Student: The target is a YlxR domain-containing protein from Micrococcaceae: MSSQHQPQRTCIGCRESTDQDQLLRWVVEGTGSWAVPDPSRCKSGRGAWLHPTPVCAARAVKRRAFRRAFRAPVDDSQVKSALAALGVPPPGGSTDSTVKRESGSEI

The starting antibody Fv, numbered sequentially along each chain, is: VH: QVQLVQSGAEVKKPGSSVKVSCRASGGTFSKIAISWVRQAPGQGLEWMGGIIVPINYPHYAQKFQGRVTITADASTSTAYMELSSLRSEDTAVYYCARIPTYEELTSGYKNYGFAYWGQGTLVTVSS VL: AIRMTQSPSSVSASVGDRVTITCRASQSISSYLAWYQQKPGKAPKLLIYSASSLESGVPSRFSGSGSGTDFTLTISSLQPEDFATYYCQQVYDYRYTFGPGTKVDIK

Folding the sequences together gives this model.
């Protein structure tokens, strides 16, 4: 028997499958190949799905999950700005605080 | 000094809407995320949703999806929460709150909670 | 969604008593747990973040411990200003679920 409800999607941060209405869809836009949020799910192209929380966003940036999901270099500056707003150091191209965070605490 | 200042108390009829404001100061509004939390009389705290201002992304608890709209106005450094189709069980104090930004944390990353709260806005829904 | 419970729901205690409040999450949340104090008519006040880290300005008689699913807030010697309601909160996922609260009353 197939599901009678929402499509199931895997969060690229925590790698758990859940109903898609629990996740934020991200797509790649523009000539710069950057990740942008798609809350209405109306943007074309391959989607990556992420819990819109600091825990899952931080895991996704740490594990380079956007690059892996899109199989390409992807500008994740909007993800990093969202993480900073939630008190989480943006990894990669940021300050040494990202390295200390990994050695001093767990996400 | 970080402050969150909310609009005043409101009395509403069932079926109407309410829009509560939260003016943020003491930080950089374009870099923060604001959450909304309510508390019915004698009850616990309930997270309703929030907005991540730098990417203009509102996000809602499933219970409130379809009834709540959260927005931000950078020109006034103010976030708004609008709750529609009010019922008597929506009588509560509504708080805005936020986590410190990464730049505001002196020792870097922590699994922070809501360090900053507004004073609360009482919304009473009655006939 | 992550369900948070607290025990006891209330406690009557005297000034000088040791008070212990427990919080349980329905799944592991690592150390992504905050504690709040709330007095009547006031906004909640953050006491503990990261399960065990004391917020600035919070007296050292407050301490937090635990990780995973089981967490404890301890007041080592209760003071008159400590009569309030205490809430735990998970900050692990996007729901930011609070516990139901524990009221600490004067005996």
């Amino acid at each position: 028997m197939s599901s009678q409800h929402q499509p199931q999607r895997t969060c690229i941060g925590c790698r758990e499958s859940t109903d898609q209405d629990q996740l934020l869809r991200w797509v790649v836009e523009g000539t710069g190949s950057w990740a942008v949020p798609d809350p209405s799910r109306c943007k074309s192209g391959r989607g990556a799905w992420l819990h819109p929380t600091p825990v899952c966003a931080a895991r996704a940036v740490k594990r380079r999950a956007f690059r892996r999901a899109f199989r390409a270099p992807v500008d994740d500056s909007q993800v990093k700005s969202a993480l900073a707003a939630l008190g989480v150091p943006p990894p990669g191209g940021s300050t040494d605080s990202t390295v200390k965070r990994e050695s001093g605490s767990e996400i | 000094q970080v402050q969150l200042v909310q609009s005043g108390a409101e009395v509403k009829k069932p079926g109407s809407s309410v829009k509560v404001s939260c003016r943020a100061s003491g930080g950089t509004f374009s870099k923060i995320a604001i959450s909304w939390v309510r508390q019915a009389p004698g009850q616990g705290l309930e997270w309703m949703g929030g907005i991540i201002v730098p990417i203009n992304y509102p996000h809602y608890a499933q219970k409130f999806q379809g009834r709540v709209t959260i927005t931000a106005d950078a020109s006034t450094s103010t976030a708004y929460m609008e709750l529609s189709s009010l019922r008597s069980e929506d009588t509560a104090v509504y708080y805005c709150a936020r986590i410190p930004t990464y730049e505001e944390l002196t020792s870097g990353y922590k699994n922070y909670g809501f360090a900053y709260w507004g004073q609360g806005t009482l919304v009473t829904v009655s006939s | 969604a992550i369900r948070m419970t607290q025990s006891p729901s209330s406690v009557s205690a005297s000034v000088g008593d040791r008070v212990t409040i427990t919080c349980r999450a329905s799944q592991s949340i690592s150390s992504y747990l905050a504690w709040y104090q709330q007095k009547p008519g006031k906004a909640p006040k953050l006491l503990i973040y990261s399960a065990s880290s004391l917020e600035s300005g919070v007296p050292s008689r407050f301490s937090g411990s635990g990780s995973g699913t089981d967490f404890t807030l301890t007041i080592s010697s209760l003071q008159p200003e400590d009569f309030a309601t205490y809430y735990c909160q998970q900050v692990y996922d996007y729901r930011y679920t609070f516990g139901p609260g524990t009221k600490v009353d004067i005996k």

How does it sit?

Tutor: Heavy CDR-H2 lies against target L24, P39, P52 and the helical residues Q78, S81, A82 and A85. CDR-H3 follows target A84 to P90, while the light chain meets target Q22, P52, T53 and V55. All structures and binding effects here come from computation, not measurement. Each mutant is compared with the reference, the best design so far.

Student: Does E to I at heavy position 103, with Y to H at light position 94, help or hurt?

Tutor: It hurts badly in the prediction, leaving no reliable pose. Heavy E103 has no stable contact, but light Y94 hydrogen-bonds to target Q22 and rests on P52 and T53. Disturbing those contacts may matter, though neither substitution is isolated.

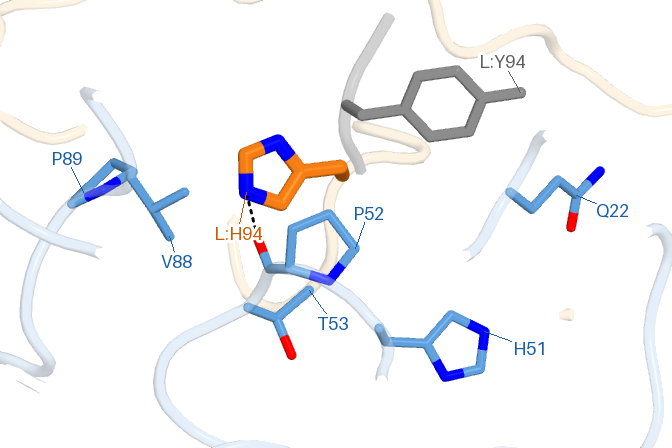
Light Y94H near target Q22, P52 and T53, with the old side chain gray, the new one orange and target residues blue. Dashes in these pictures mark polar contacts in a single prediction; the description keeps to bonds found in a majority of the models.

Student: Is I to Q at heavy position 99 neutral for binding?

Tutor: No, it's predicted to be very detrimental, and the pose becomes uncertain. Heavy I99 only grazes target A85, L86 and G87, which hardly explains so large a loss.

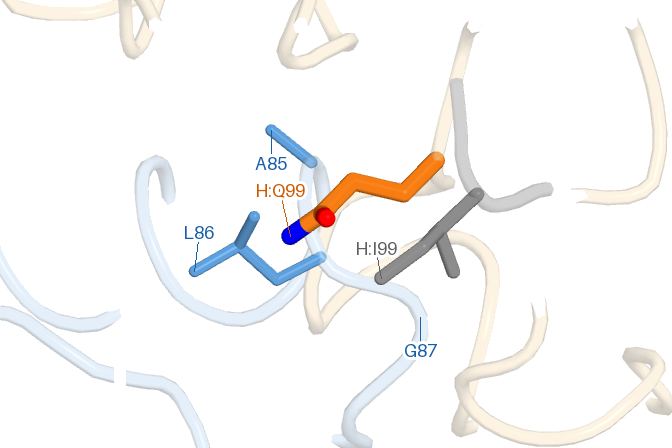
Heavy I99Q, overlaid on the reference pose, near target A85, L86 and G87.

Student: How does I to V at heavy position 32, with P to Y at heavy position 54, rank?

Tutor: Far below the reference, with no dependable pose predicted. Heavy I32 just brushes target A85, whereas heavy P54 sits against S81 and A85. Tyrosine may be too bulky beside that helix.

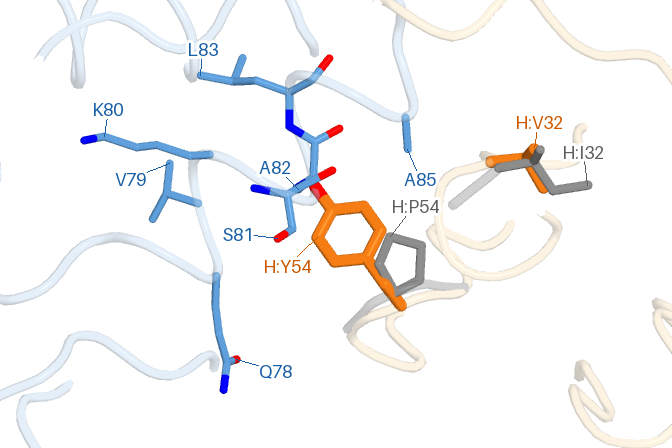
Heavy P54Y and I32V, overlaid on the reference pose, near target S81, A82 and A85.

Student: Is I to R at heavy position 52, with Y to I at heavy position 102, better, worse or the same?

Tutor: Much worse, by prediction, without a credible pose. Heavy I52 contacts target A82, an unlikely partner for a charge. Heavy Y102 bonds backbone to backbone with target A84 and covers A84 and G87 to P90. Either substitution could be responsible.

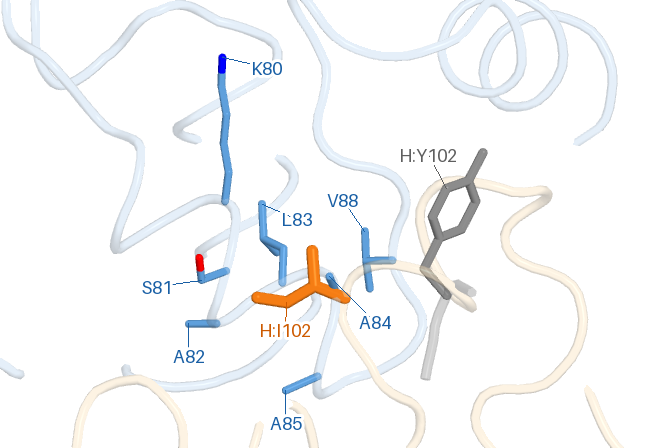
Heavy Y102I, overlaid on the reference pose, near target A84 and V88.

Student: Up, down or flat: what do I to A at heavy position 32 and Y to S at heavy position 112 do?

Tutor: Predicted binding goes up, making this the reference. Heavy 32 still skims target A85, and heavy 112 has no lasting contact either way, so the contacts don't explain the gain.

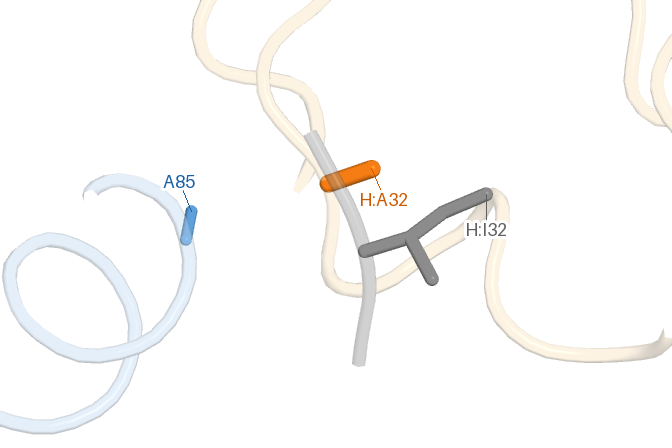
Heavy I32A beside target A85.

Student: Does Y to N at heavy position 102 help or hurt?

Tutor: It's predicted to hurt. Asparagine keeps the backbone bond to target A84 and adds a hydrogen bond to V88's backbone, but loses the packing against V88, P89 and P90. That nonpolar patch seems to prefer a broad ring.

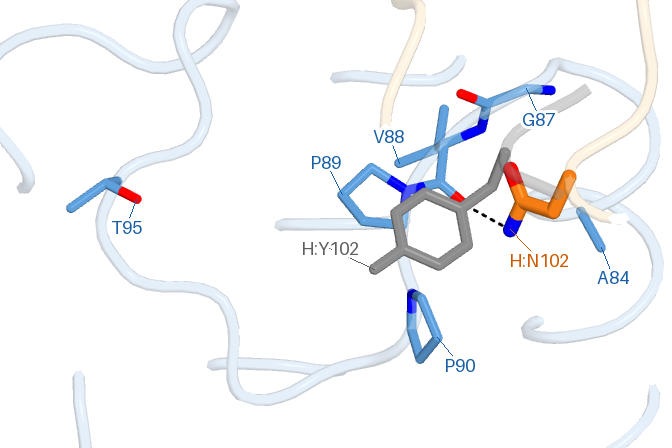
Heavy Y102N near target A84, V88, P89 and P90.

Student: Are I to Q at heavy position 99 and Y to I at heavy position 109 neutral together?

Tutor: No, they're strongly detrimental in the model. Heavy 99 rests on target L86 before and after, heavy 109 loses its faint touch on G87, and the pose moves. Those small contact changes explain little.

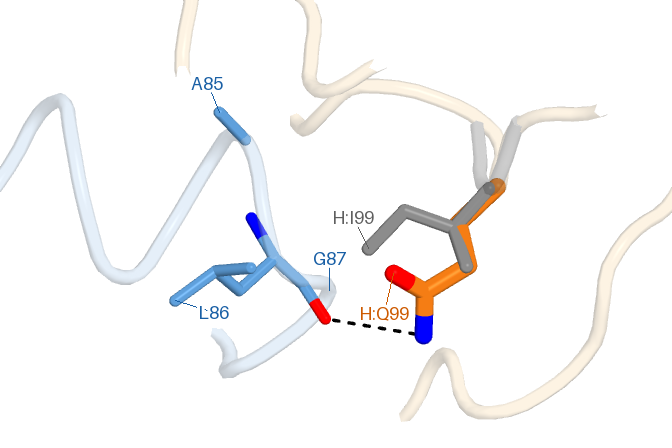
Heavy I99Q near target A85, L86 and G87, with the old binder overlaid on the new pose.

Student: Where does Y to I at light position 94 rank?

Tutor: Above the reference in predicted binding, so it takes over. The tyrosine here contacts only target T53. Isoleucine nestles against P52 and L86 and forms a backbone-to-backbone bond with P52, while light D93 picks up T53. The smaller nonpolar side chain probably lets the loop settle closer.

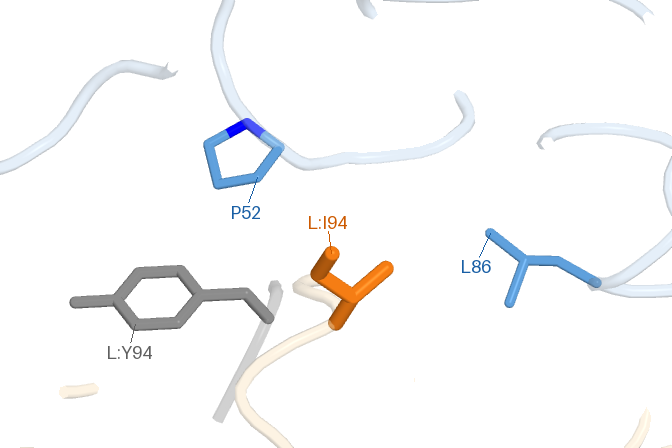
Light Y94I near target P52 and L86, with the old binder overlaid on the new pose.

Student: Is Y to Q at heavy position 57, with K to D at heavy position 110, better, worse or the same?

Tutor: Far worse, with no trustworthy pose computed. Heavy Y57 covers nonpolar target L24 and P39, which glutamine may suit poorly. Heavy K110 only skirts G87 and P89, but its charge reversal could also contribute.

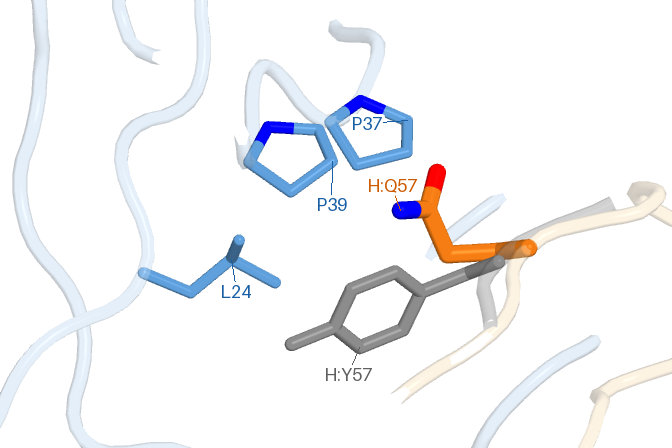
Heavy Y57Q, overlaid on the reference pose, near target L24, P37 and P39.

Student: Up, down or flat for D to L at light position 93 with Y to M at light position 96?

Tutor: Down, in the prediction. Light 93 goes from resting on target T53 to grazing P52 and T53, and light 96 and I94 both lose touch with L86. The loop apparently fits more loosely.

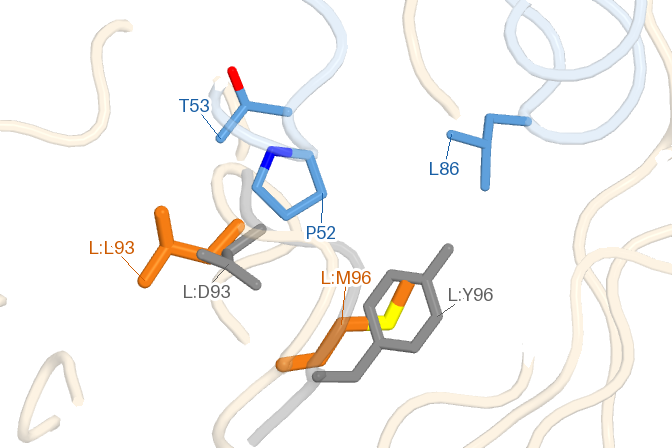
Light D93L and Y96M near target P52, T53 and L86.

Student: Does E to G at heavy position 103, with D to S at light position 93, help or hurt?

Tutor: Neither, by prediction, so the reference stays. Glycine removes a negative charge near negative target D96, while serine only brushes P52 and T53, and the pose shifts. Reduced repulsion may offset weaker packing.

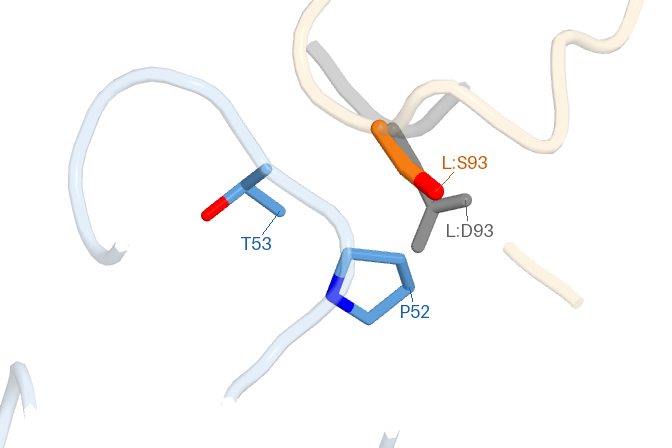
Light D93S near target P52 and T53.

Student: Is Y to F at heavy position 102 neutral?

Tutor: Yes, it's predicted to be about neutral, and tyrosine stays. Phenylalanine retains the backbone bond to target A84 and all the packing, although light Y92 loses target V55. The ring seems to matter more than its hydroxyl.

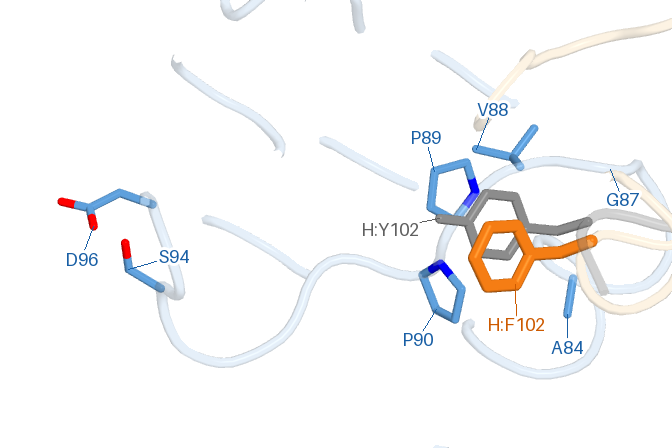
Heavy Y102F near target A84, V88, P89 and P90.

Student: How does A to Y at heavy position 33, with I to T at heavy position 52, rank?

Tutor: Far below the reference, and the modelled pose is unreliable. Heavy A33 and I52 meet target A85 and A82. Tyrosine could crowd the helix, or threonine could weaken its nonpolar contact.

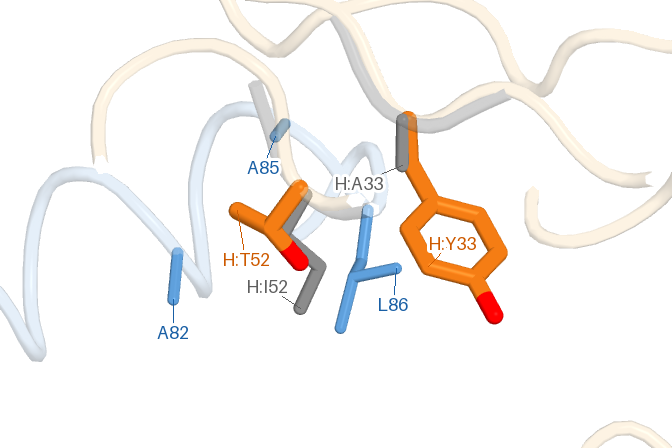
Heavy A33Y and I52T, overlaid on the reference pose, near target A82, A85 and L86.

Student: On the current reference, is I to Q at heavy position 99, with Y to I at heavy position 109, better, worse or the same?

Tutor: Better in the prediction, and it becomes the reference. Heavy Q99 keeps target L86, and heavy I109 grazes G87 and P89. Heavy Y102 lets go of G87, but heavy P100 and N111 gain backbone bonds to it, and heavy K110 gains V88. This pair fares badly with tyrosine at light 94, so its benefit appears to depend on isoleucine there.

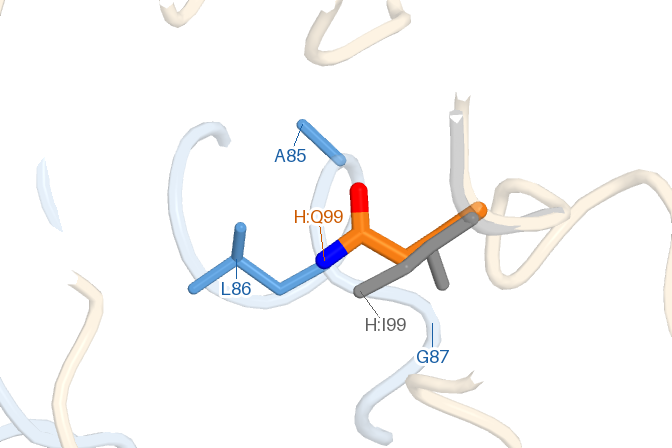
Heavy I99Q near target A85, L86 and G87.

Student: Up, down or flat for I to L at heavy position 52 with I to E at heavy position 55?

Tutor: Sharply down, with no convincing pose predicted. These isoleucines lie against target A82 and Q78 respectively. Leucine's different branching or glutamate's charge may spoil the fit to the helix.

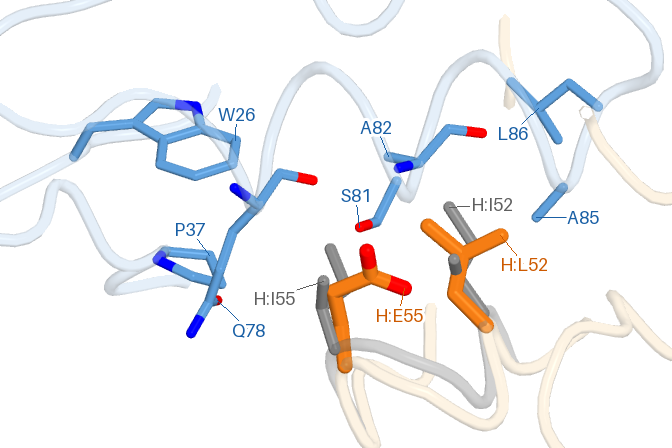
Heavy I55E and I52L, overlaid on the reference pose, near target Q78, S81 and A82.

Student: Does N to L at heavy position 111, with I to L at light position 94, help or hurt?

Tutor: It's expected to hurt. Light L94 keeps its hold on target P52 and adds L86, and heavy L111 meets target P54 and V88. But the pose shifts: heavy 111 and P100 lose their backbone bonds to G87, heavy S112 loses its bond to L86's backbone, and heavy K110 leaves V88. The added packing apparently cannot compensate.

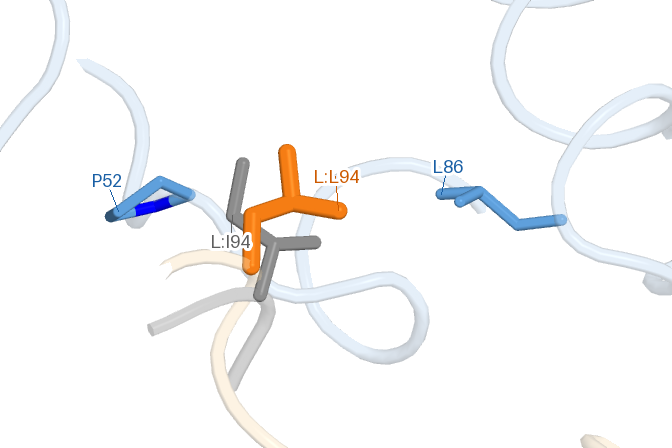
Light I94L near target P52 and L86.

Student: Which design is best overall, and what does this target want?

Tutor: The one carrying heavy A32, Q99, I109 and S112 with light I94. It has a confidently modelled interface and is predicted to bind far better than the start: VH: QVQLVQSGAEVKKPGSSVKVSCRASGGTFSKAAISWVRQAPGQGLEWMGGIIVPINYPHYAQKFQGRVTITADASTSTAYMELSSLRSEDTAVYYCARQPTYEELTSGIKNSGFAYWGQGTLVTVSS VL: AIRMTQSPSSVSASVGDRVTITCRASQSISSYLAWYQQKPGKAPKLLIYSASSLESGVPSRFSGSGSGTDFTLTISSLQPEDFATYYCQQVYDIRYTFGPGTKVDIK

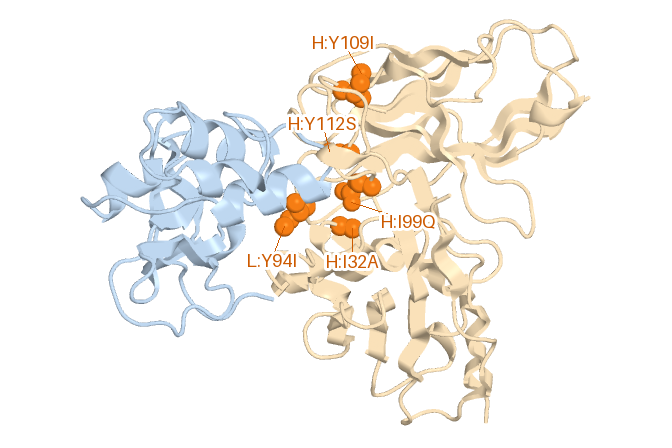
The final complex, with the target pale blue, the binder pale orange and side chains differing from the start as orange spheres.

Tutor: The predictions favor an aromatic ring at heavy 102 over target V88 to P90, and isoleucine at light 94 against target P52. They favor a CDR-H3 that hydrogen-bonds to the backbone of target A84, L86 and G87, through heavy Y102, S112, P100 and N111. They also favor keeping compact heavy A33 and P54 and nonpolar I52 and I55 against the target helix, with heavy Y57 over L24 and P39, though these are only changed in pairs. They argue against bulk or charge beside that helix, a small polar residue at heavy 102, and trading backbone bonds for extra packing. Heavy Q99 is favored only alongside heavy I109 and light I94, so avoid judging it apart from its background.